Designing a two-helix minibinder against a PemK-family protein

The most distinctive residue on this site is a tryptophan, held out on a short helix where a binder can cover it. Histidines and a tyrosine lie close by, and around them runs a rim rich in arginine and lysine, with a loop carrying proline, valine and isoleucine further along. The target is a member of the PemK family, and the sequence shown may be one domain of it. No laboratory measurements were used here: the structures and the binding outcomes alike are computational predictions.

Target sequence: MEDQFPQGYFYARKGEDKMGRKNRPVKIRKKSLPDVTRIQPPKRMDIWYAHLRENTGTSVQEGSRPVLVISNDMANKNSDVVTVIPLTSQMKRIELPTHCIIRDLLDEDSVVLAEQITAIPKWRLHRKLCSCTDEVQVNEIERAVKVQLGLEDI

Starting binder sequence: GLRRQARIYRAMIAALKAIEKILLPEMINLTKWIDKAEGAGDNTEAVAEAKKRQLELQDALQKAEQLKEANEILLEDVEDDIEDAEDDGDDEDD

The predicted pose of the binder on its target:
């Protein structure tokens, strides 16, 4: 893979031969280009920057912060509302079974607060930050949600 | 050439980052305005238009981010090609 002349493209090097010929490796782009012509709805396990409505001075998360989209994608596509879970960078009470730490995905390690699961209108979502795709981490988030909802034992 | 292409991609990435830094605070301020107007019991046409505008800003920001990502990917490709073209140079470090 260290040959100085394999191009990352389908061209042979200066050869004028535009047919895909044998014996020259084609450099494959590691990442697909995004489709800039299509707007995507929020997707399950997306993390978005959102502005949550102010609350009455409780420990309920409010203001501008990351949220995790947990609603199913049929609902995400077709409803004006999504179900989300707020994240915090404060590493408090991380032993709670409704808390799940997300690492290596945002600028700071964050805690998913499944006990604060809520519905918000889509217009409160401002910016998509990333998506959680690691299967182990997805499973940990889902377990925290199930515990909060009484679908799984502590 | 390759270096000119790289400069164009870098300029696009910088411009798109600047657009993002302008748009996000404006979206936050608009959301706060909506919350204040609704809290006062005002659910007029102005509030409805502000919610629609927020979705338009969301779409614009998503497009800006997608375009920035596309330029970052293309820049990476061009930088690899520049490195390949320059590989008989001195590899001495200071």
């Amino acid at each position: 893979m260290e040959d100085q002349f394999p191009q990352g493209y389908f061209y042979a090097r200066k050869g004028e031969d535009k047919m895909g010929r044998k014996n020259r490796p084609v450099k494959i782009r590691k990442k697909s280009l995004p489709d800039v012509t299509r707007i995507q709805p929020p997707k399950r396990m997306d993390i978005w920057y959102a502005h949550l409505r102010e609350n009455t001075g409780t420990s309920v998360q409010e203001g501008s912060r990351p949220v995790l989209v947990i609603s199913n994608d049929m609902a995400n596509k077709n409803s004006d509302v999504v179900t989300v879970i707020p994240l915090t960078s404060q590493m408090k009470r991380i032993e709670l079974p409704t808390h799940c730490i997300i690492r290596d995905l945002l600028d700071e390690d964050s805690v998913v607060l499944a006990e604060q699961i809520t519905a918000i209108p889509k217009w409160r979502l401002h910016r998509k930050l990333c998506s959680c795709t690691d299967e182990v981490q997805v499973n940990e988030i889902e377990r925290a949600v199930k515990v909060q909802l009484g679908l799984e034992d502590i | 050439g390759l270096r000119r292409q790289a400069r164009i991609y870098r300029a696009m990435i910088a411009a798109l980052k600047a657009i993002e830094k302008i748009l996000l605070p404006e979206m936050i301020n608009l959301t706060k305005w909506i919350d204040k107007a609704e809290g006062a019991g005002d659910n007029t046409e102005a509030v409805a238009e502000a919610k629609k505008r927020q979705l338009e800003l969301q779409d614009a920001l998503q497009k800006a981010e997608q375009l920035k990502e596309a330029n970052e990917i293309l820049l990476e490709d061009v930088e690899d090609d520049i490195e390949d073209a320059e590989d008989d140079g001195d590899d001495e470090d200071d």

The tryptophan is the target's Trp123. In the starting model, the binder's first helix sets Thr31 and Ile34 against it, while Asp35 and Glu38 form salt bridges with target arginines. The second helix adds Lys51, Gln54 and Leu55 around the same tryptophan, then runs along the loop from Ile39 to Pro34 and ends in acidic residues near Arg29 and Lys27. Each trial below changes the running best, which at first is this starting design.

Trial 1. Entry for K32R/D77Q/D84L; relative to the running best, binding is predicted to persist essentially unchanged. The running best stays as it was. Lys32 on the first helix packs against the target's His51, and its arginine replacement only grazes it. Asp77, near the end of the second helix, gives up a salt bridge with Arg29; Gln77 makes slight contact with Lys27 and Lys30. Leu84 lightly meets Arg24 and Lys27, where Asp84 had no steady partner. The contacts do not explain why losing an ion pair costs so little.

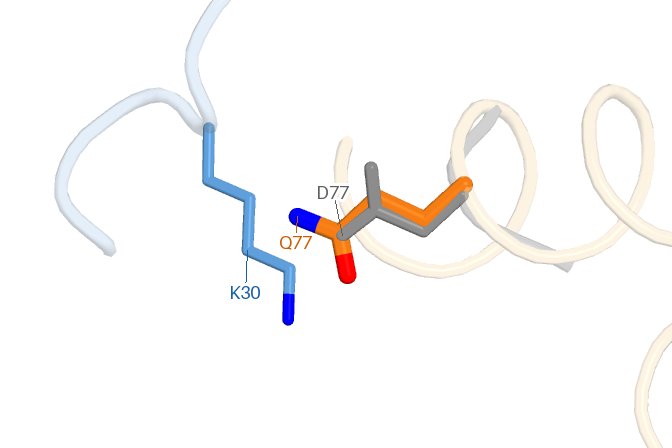
D77Q with the target's Lys30, the old binder laid onto the new pose; the old side chain is gray, the new one orange and the target blue. These views use one predicted model apiece and draw its polar contacts as dashes; the text counts only contacts that most of the models share.

Trial 2. K32Q/Q54Y/Q58W/K63N is predicted to leave the binder a weaker binder, so none of it is kept. Gln58, mid-way along the second helix, lies on the target's Trp48 and its side chain hydrogen-bonds to the backbone of Lys122 and Leu125. Trp58 keeps only the Leu125 bond and moves onto Ile39. Tyr54 actually gains contact with Trp123 and His126, Gln32 still packs on His51, and Asn63 loosens from Ile39. One plausible reason for the loss is that a large indole replaces a polar side chain that was serving two backbone groups.

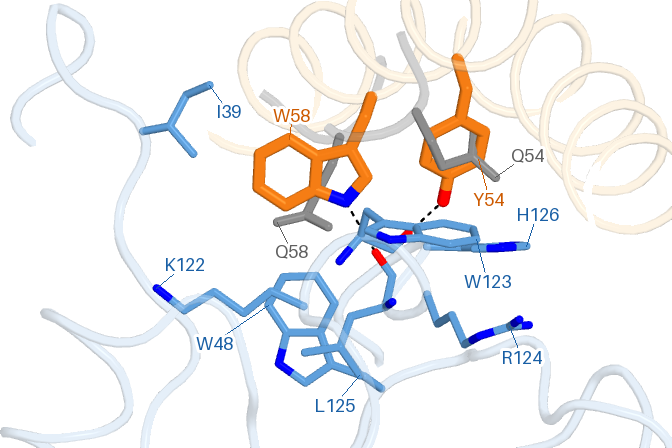
Q58W and Q54Y beside the target's Ile39, Trp48, Lys122, Trp123, Arg124, Leu125 and His126.

Trial 3. The binder with I19R/T31V should, by prediction, bind the target more avidly than the running best. Both substitutions are carried forward. Thr31 faces His51 and Trp123 and hydrogen-bonds to His126. Val31 loses that bond but packs on all three residues. Position 19 has no steady target contact before or after. A nonpolar side chain probably suits the face of a tryptophan better than a hydroxyl does, though the two substitutions were not tested apart.

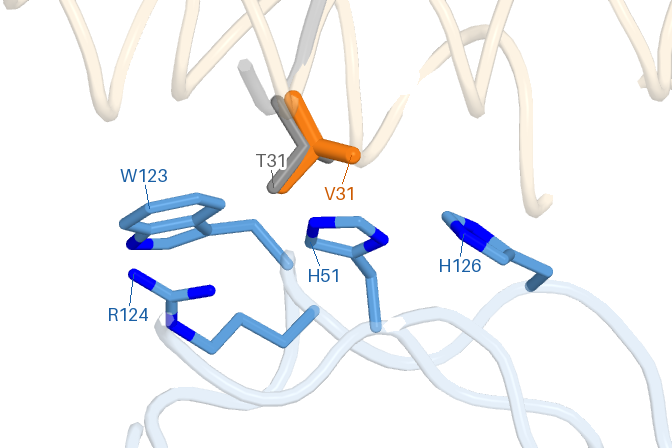
T31V beside the target's His51, Trp123, Arg124 and His126.

Trial 4. Entry note: the Q62H/D81E variant of this binder is predicted to bind the target less tightly than the running best, which therefore stands. Gln62 packs on Ile39 and Gln40, and its side chain hydrogen-bonds to the backbone of Gln40; His62 retains only Ile39. Asp81 holds a salt bridge with Lys27, whereas Glu81 just grazes Lys14. The pose also shifts, and the binder's Gln66 loses its bond to the backbone of Arg38. The lost polar contacts are a likely cause, but the two substitutions cannot be separated.

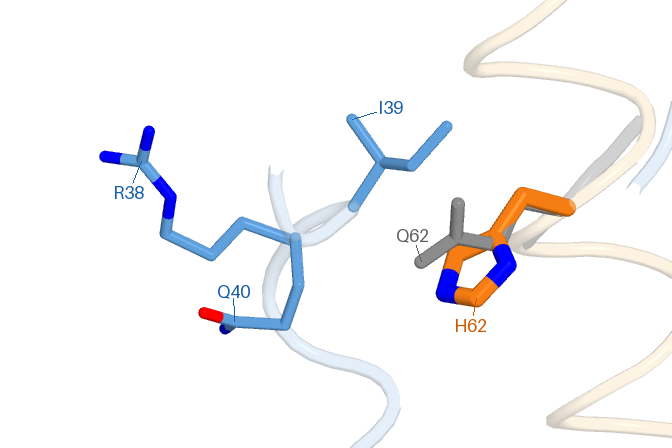
Q62H with the target's Arg38, Ile39 and Gln40, the old binder laid onto the new pose.

Trial 5. Binding to the target under Q58L/Q62A/D77N/D84E is predicted to be severely impaired, and the running best is kept. Leu58 packs on Leu125 and His126 but can make neither of glutamine's backbone hydrogen bonds. Ala62 hardly reaches Ile39 and drops the bond to Gln40. Asn77 swaps the Arg29 salt bridge for packing on Lys30, and Glu84 has no steady contact. With the pose shifted as well, the simplest inference is that too much hydrogen bonding disappears at once.

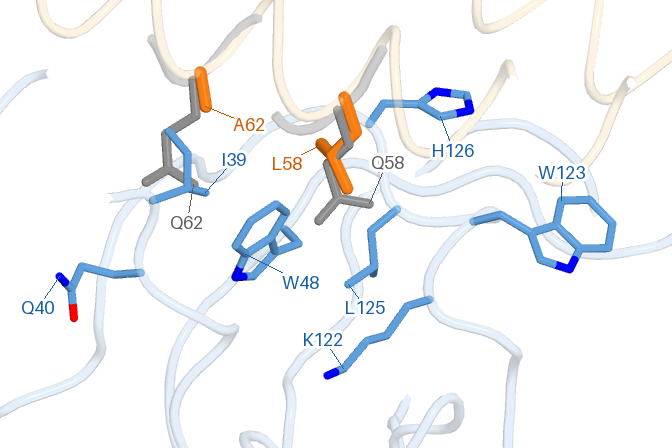
Q58L and Q62A beside the target's Ile39, Gln40, Trp48, Lys122, Trp123, Leu125 and His126.

Trial 6. Against the target, the M27S/L61H/Q66D form is predicted to perform better than the running best, and all three substitutions are carried forward. Met27 on the first helix packs on His126; Ser27 still does, and adds a hydrogen bond to it. His61 packs on Arg127 much as Leu61 did. Asp66 remains on Pro34 and Val36 but gives up the bond to Arg38's backbone. Elsewhere, Gln54 gains side-chain bonds to the backbone of Trp123 and Leu125. The new polar contacts around His126 and Trp123 may account for the gain, though no single substitution can claim it.

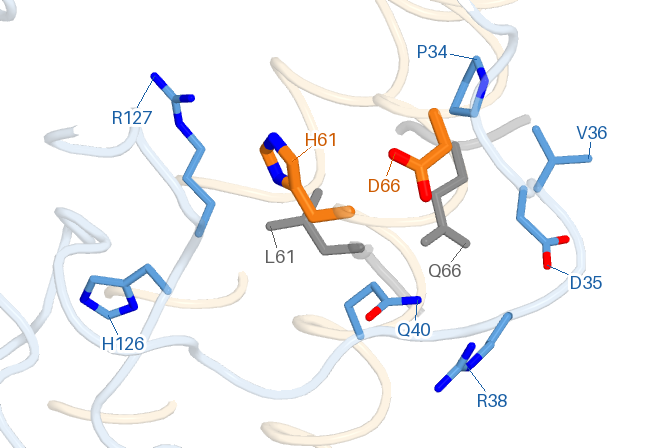
Q66D and L61H beside the target's Pro34, Asp35, Val36, Arg38, Gln40, His126 and Arg127.

Trial 7. Entry for K51F/Q54Y; relative to the running best, binding is predicted to deteriorate sharply. The running best is unchanged. Lys51 and Gln54 both pack on Trp123, and Gln54 also bonds to the backbone of Trp123 and Leu125. For the variant, the model settles on no reliable placement, so its new contacts cannot be read. Two added aromatic rings may be too much bulk to fit together beside the tryptophan.

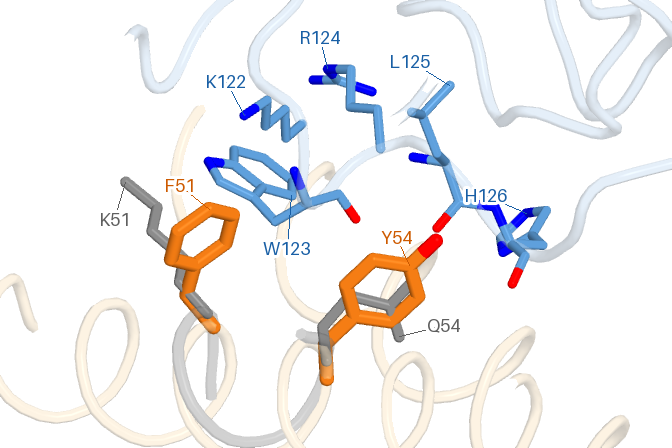
Q54Y and K51F with the target's Lys122, Trp123, Arg124, Leu125 and His126, the variant laid onto the earlier design's pose.

Trial 8. I28N/V31W/A70V/D77G is predicted to leave the binder a weaker binder, and it is set aside. Trp31 reaches more of the target than Val31 did, adding Ala50, Arg124 and a bond to the backbone of Trp123. Yet Asn28 leaves His126 and only brushes Ser64, and Gly77 loses both the Arg29 salt bridge and a backbone hydrogen bond to Lys27. Val70 stays on Pro34. Gln54's two bonds vanish too. The extra reach of the tryptophan apparently does not repay these losses.

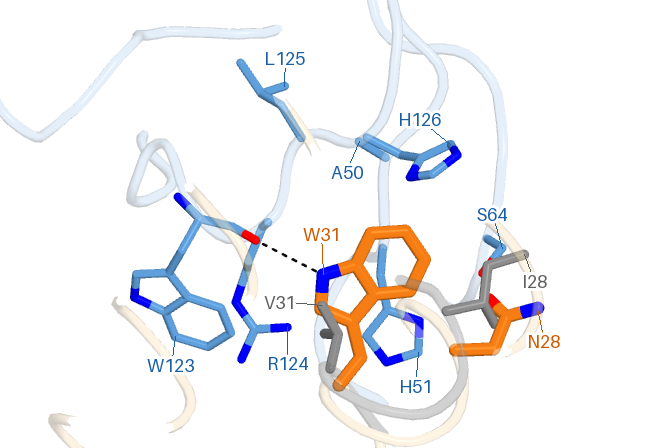
V31W and I28N beside the target's Ala50, His51, Ser64, Trp123, Arg124, Leu125 and His126.

Trial 9. The binder with S27L/L67H should, by prediction, bind the target far less avidly than the running best, which stays in place. Ser27 hydrogen-bonds to His126, and Leu67 on the second helix packs on Val36. No trustworthy pose emerges for the variant, so the replacements' contacts are unknown. What can be said is that leucine cannot make serine's hydrogen bond, and that histidine is a more polar partner for valine.

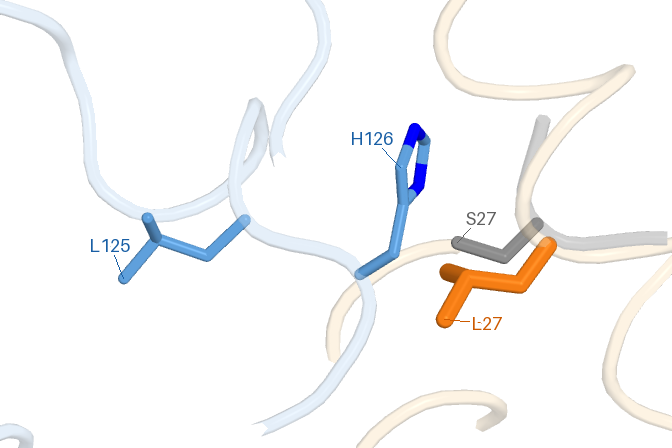
S27L with the target's Leu125 and His126, the variant laid onto the earlier design's pose.

Trial 10. Entry note: the L24K/D66E/L67V/D77N variant of this binder is predicted to bind the target much less tightly than the running best, so nothing is carried forward. Leu24 packs on His126; Lys24 turns to Tyr49, packing on it and hydrogen-bonding to it. Glu66 keeps Pro34 but loses Val36, Val67 moves from Val36 to Phe5, and Asn77 has no steady contact. The pose shifts, and Ile28 and Val31 come away from His126. Adding a positive charge and removing a negative one may also be unfavorable against so basic a surface.

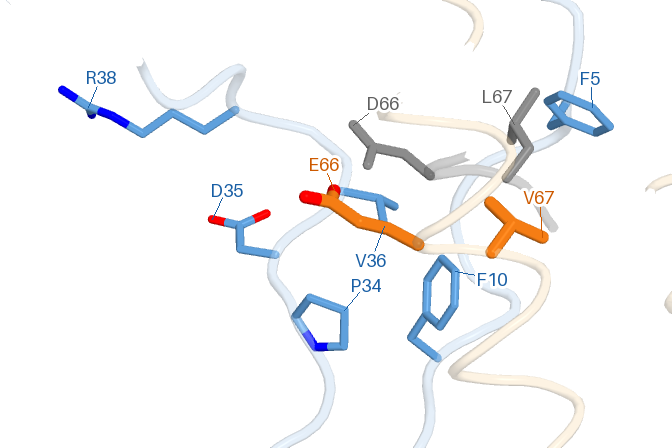
D66E and L67V beside the target's Phe5, Phe10, Pro34, Asp35, Val36 and Arg38.

Trial 11. Binding to the target under I28S/D90S is predicted to be impaired, and the running best is retained. Ile28 packs on His126, while Ser28 only grazes His51. Asp90, in the tail, loses a slight contact with Lys22. The pose shifts, and Val31 leaves His126 although Ser27 finds a bond to His51. Loss of nonpolar bulk at position 28 is the likeliest reason.

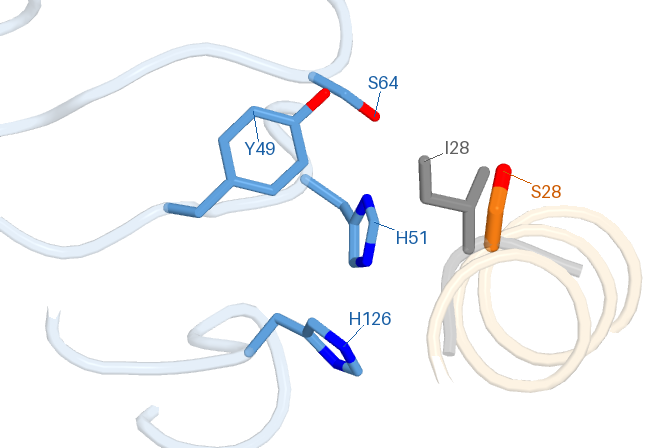
I28S beside the target's Tyr49, His51, Ser64 and His126.

Trial 12. Against the target, the K21A/D87E/D88A form is predicted to perform on a par with the running best, which is not replaced. Positions 21 and 87 have no steady target contact with either side chain, and Asp88 gives up only a faint touch on Lys22. With so little contact at stake, a flat result is unsurprising.

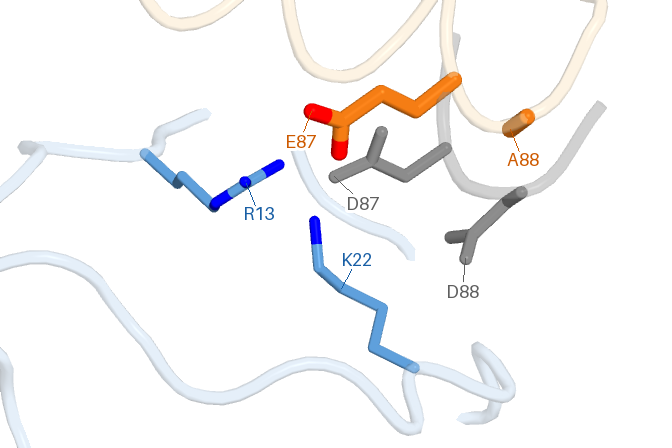
D88A and D87E beside the target's Arg13 and Lys22.

Trial 13. Entry for W33E/Q54A/D59A/D87E; relative to the running best, binding is predicted to improve. All four substitutions are carried forward. Ala54 gives up Gln54's backbone bonds and hardly touches Trp123, so the contacts alone do not explain the gain. Ala59 packs on Ile39 as Asp59 did, and taking a charge away from that nonpolar neighbor may help. Positions 33 and 87 touch nothing steadily, while Val31 now also packs on Arg124.

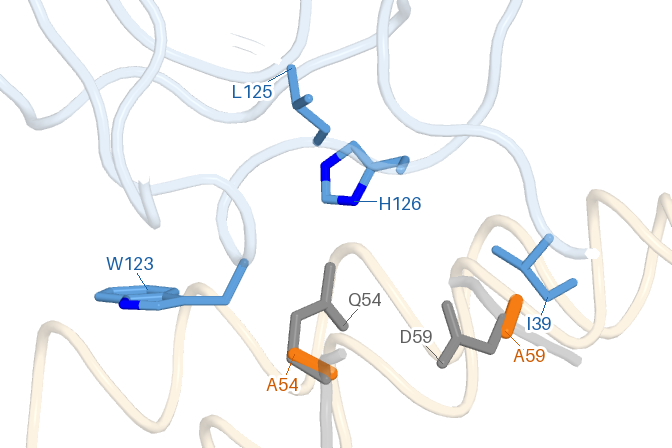
Q54A and D59A beside the target's Ile39, Trp123, Leu125 and His126.

Trial 14. L55M/A59N/E69D/I73F is predicted to leave the binder about equally good, and the running best stays. Met55 still covers Lys122 and Trp123, and Asn59 still packs on Ile39. The shorter Asp69 loses Pro34, and Phe73 keeps Leu33 but not Arg29 or Lys31. The pose shifts, and a new salt bridge between the binder's Asp84 and Arg24 may offset those losses.

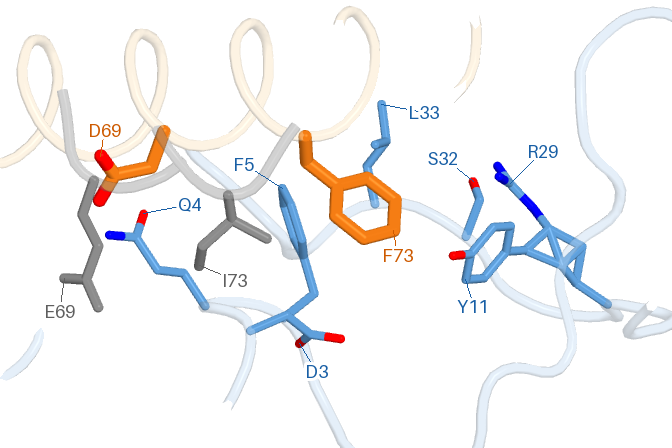
I73F and E69D beside the target's Asp3, Gln4, Phe5, Tyr11, Arg29, Ser32 and Leu33.

Trial 15. The binder with S27T/A59M should, by prediction, bind the target less avidly than the running best, so neither substitution is kept. Thr27 packs on His126 but lacks serine's hydrogen bond to it, a plausible cause of the loss. Met59 remains on Ile39. Val31 loses Arg124, while Glu65 gains a salt bridge with Arg127.

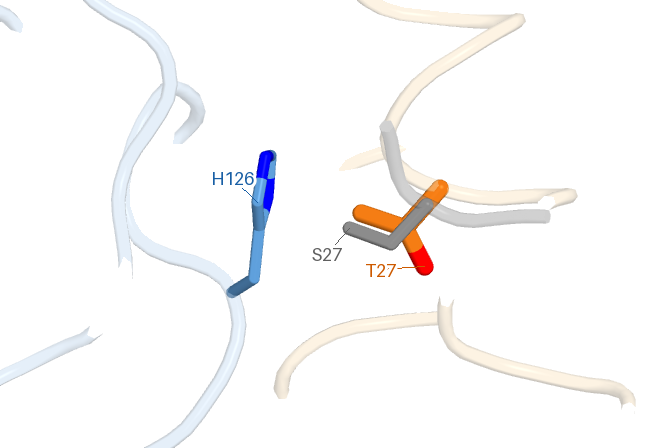
S27T beside the target's His126.

The overall best is therefore the design from trial 13, predicted to bind far better than the starting one.

Final binder sequence: GLRRQARIYRAMIAALKAREKILLPESINLVKEIDKAEGAGDNTEAVAEAKKRALELQAAHQKAEDLKEANEILLEDVEDDIEDAEEDGDDEDD

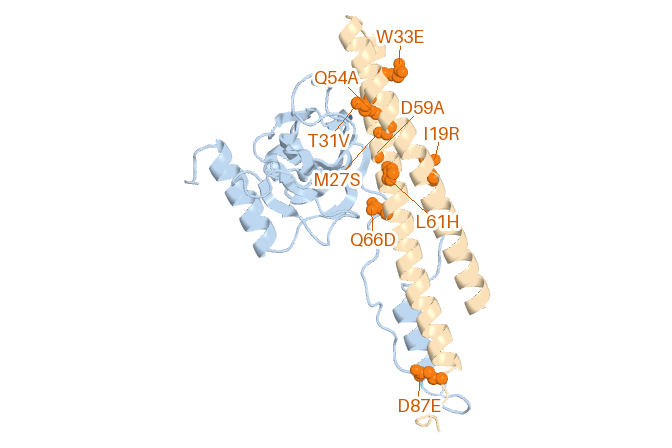
The whole final complex, with the target pale blue, the binder pale orange and the side chains that differ from the start shown as orange spheres.

What this target wants from a binder, as far as the predictions favor anything, is a nonpolar first helix over Trp123 and His126. Valine at 31 and isoleucine at 28 serve there; both polar replacements at 28 came in weaker variants, and so did the larger tryptophan at 31. Position 27 favors serine, small and able to hydrogen-bond to His126, over leucine or threonine. Around Trp123, Leu55 and Lys51 supply cover, and position 54 seems to favor small alanine over tyrosine.

On the second helix, glutamines at 58 and 62 look worth keeping, since their side chains bond to the target's backbone and every replacement tried arrived in a weaker variant. Leucine at 67 suits Val36, and a small, uncharged residue at 59 suits Ile39. Toward the helix end, acids at 77, 81 and 84 answer Arg29 and Lys27, although the neutral result for D77Q/D84L in trial 1 shows that this preference is not absolute. What to avoid is crowding Trp123 with extra rings, putting polar groups at 28, and trading away the backbone-bonding glutamines. Most of these substitutions were tested in groups, so each lesson is a lead to test singly, not a settled rule.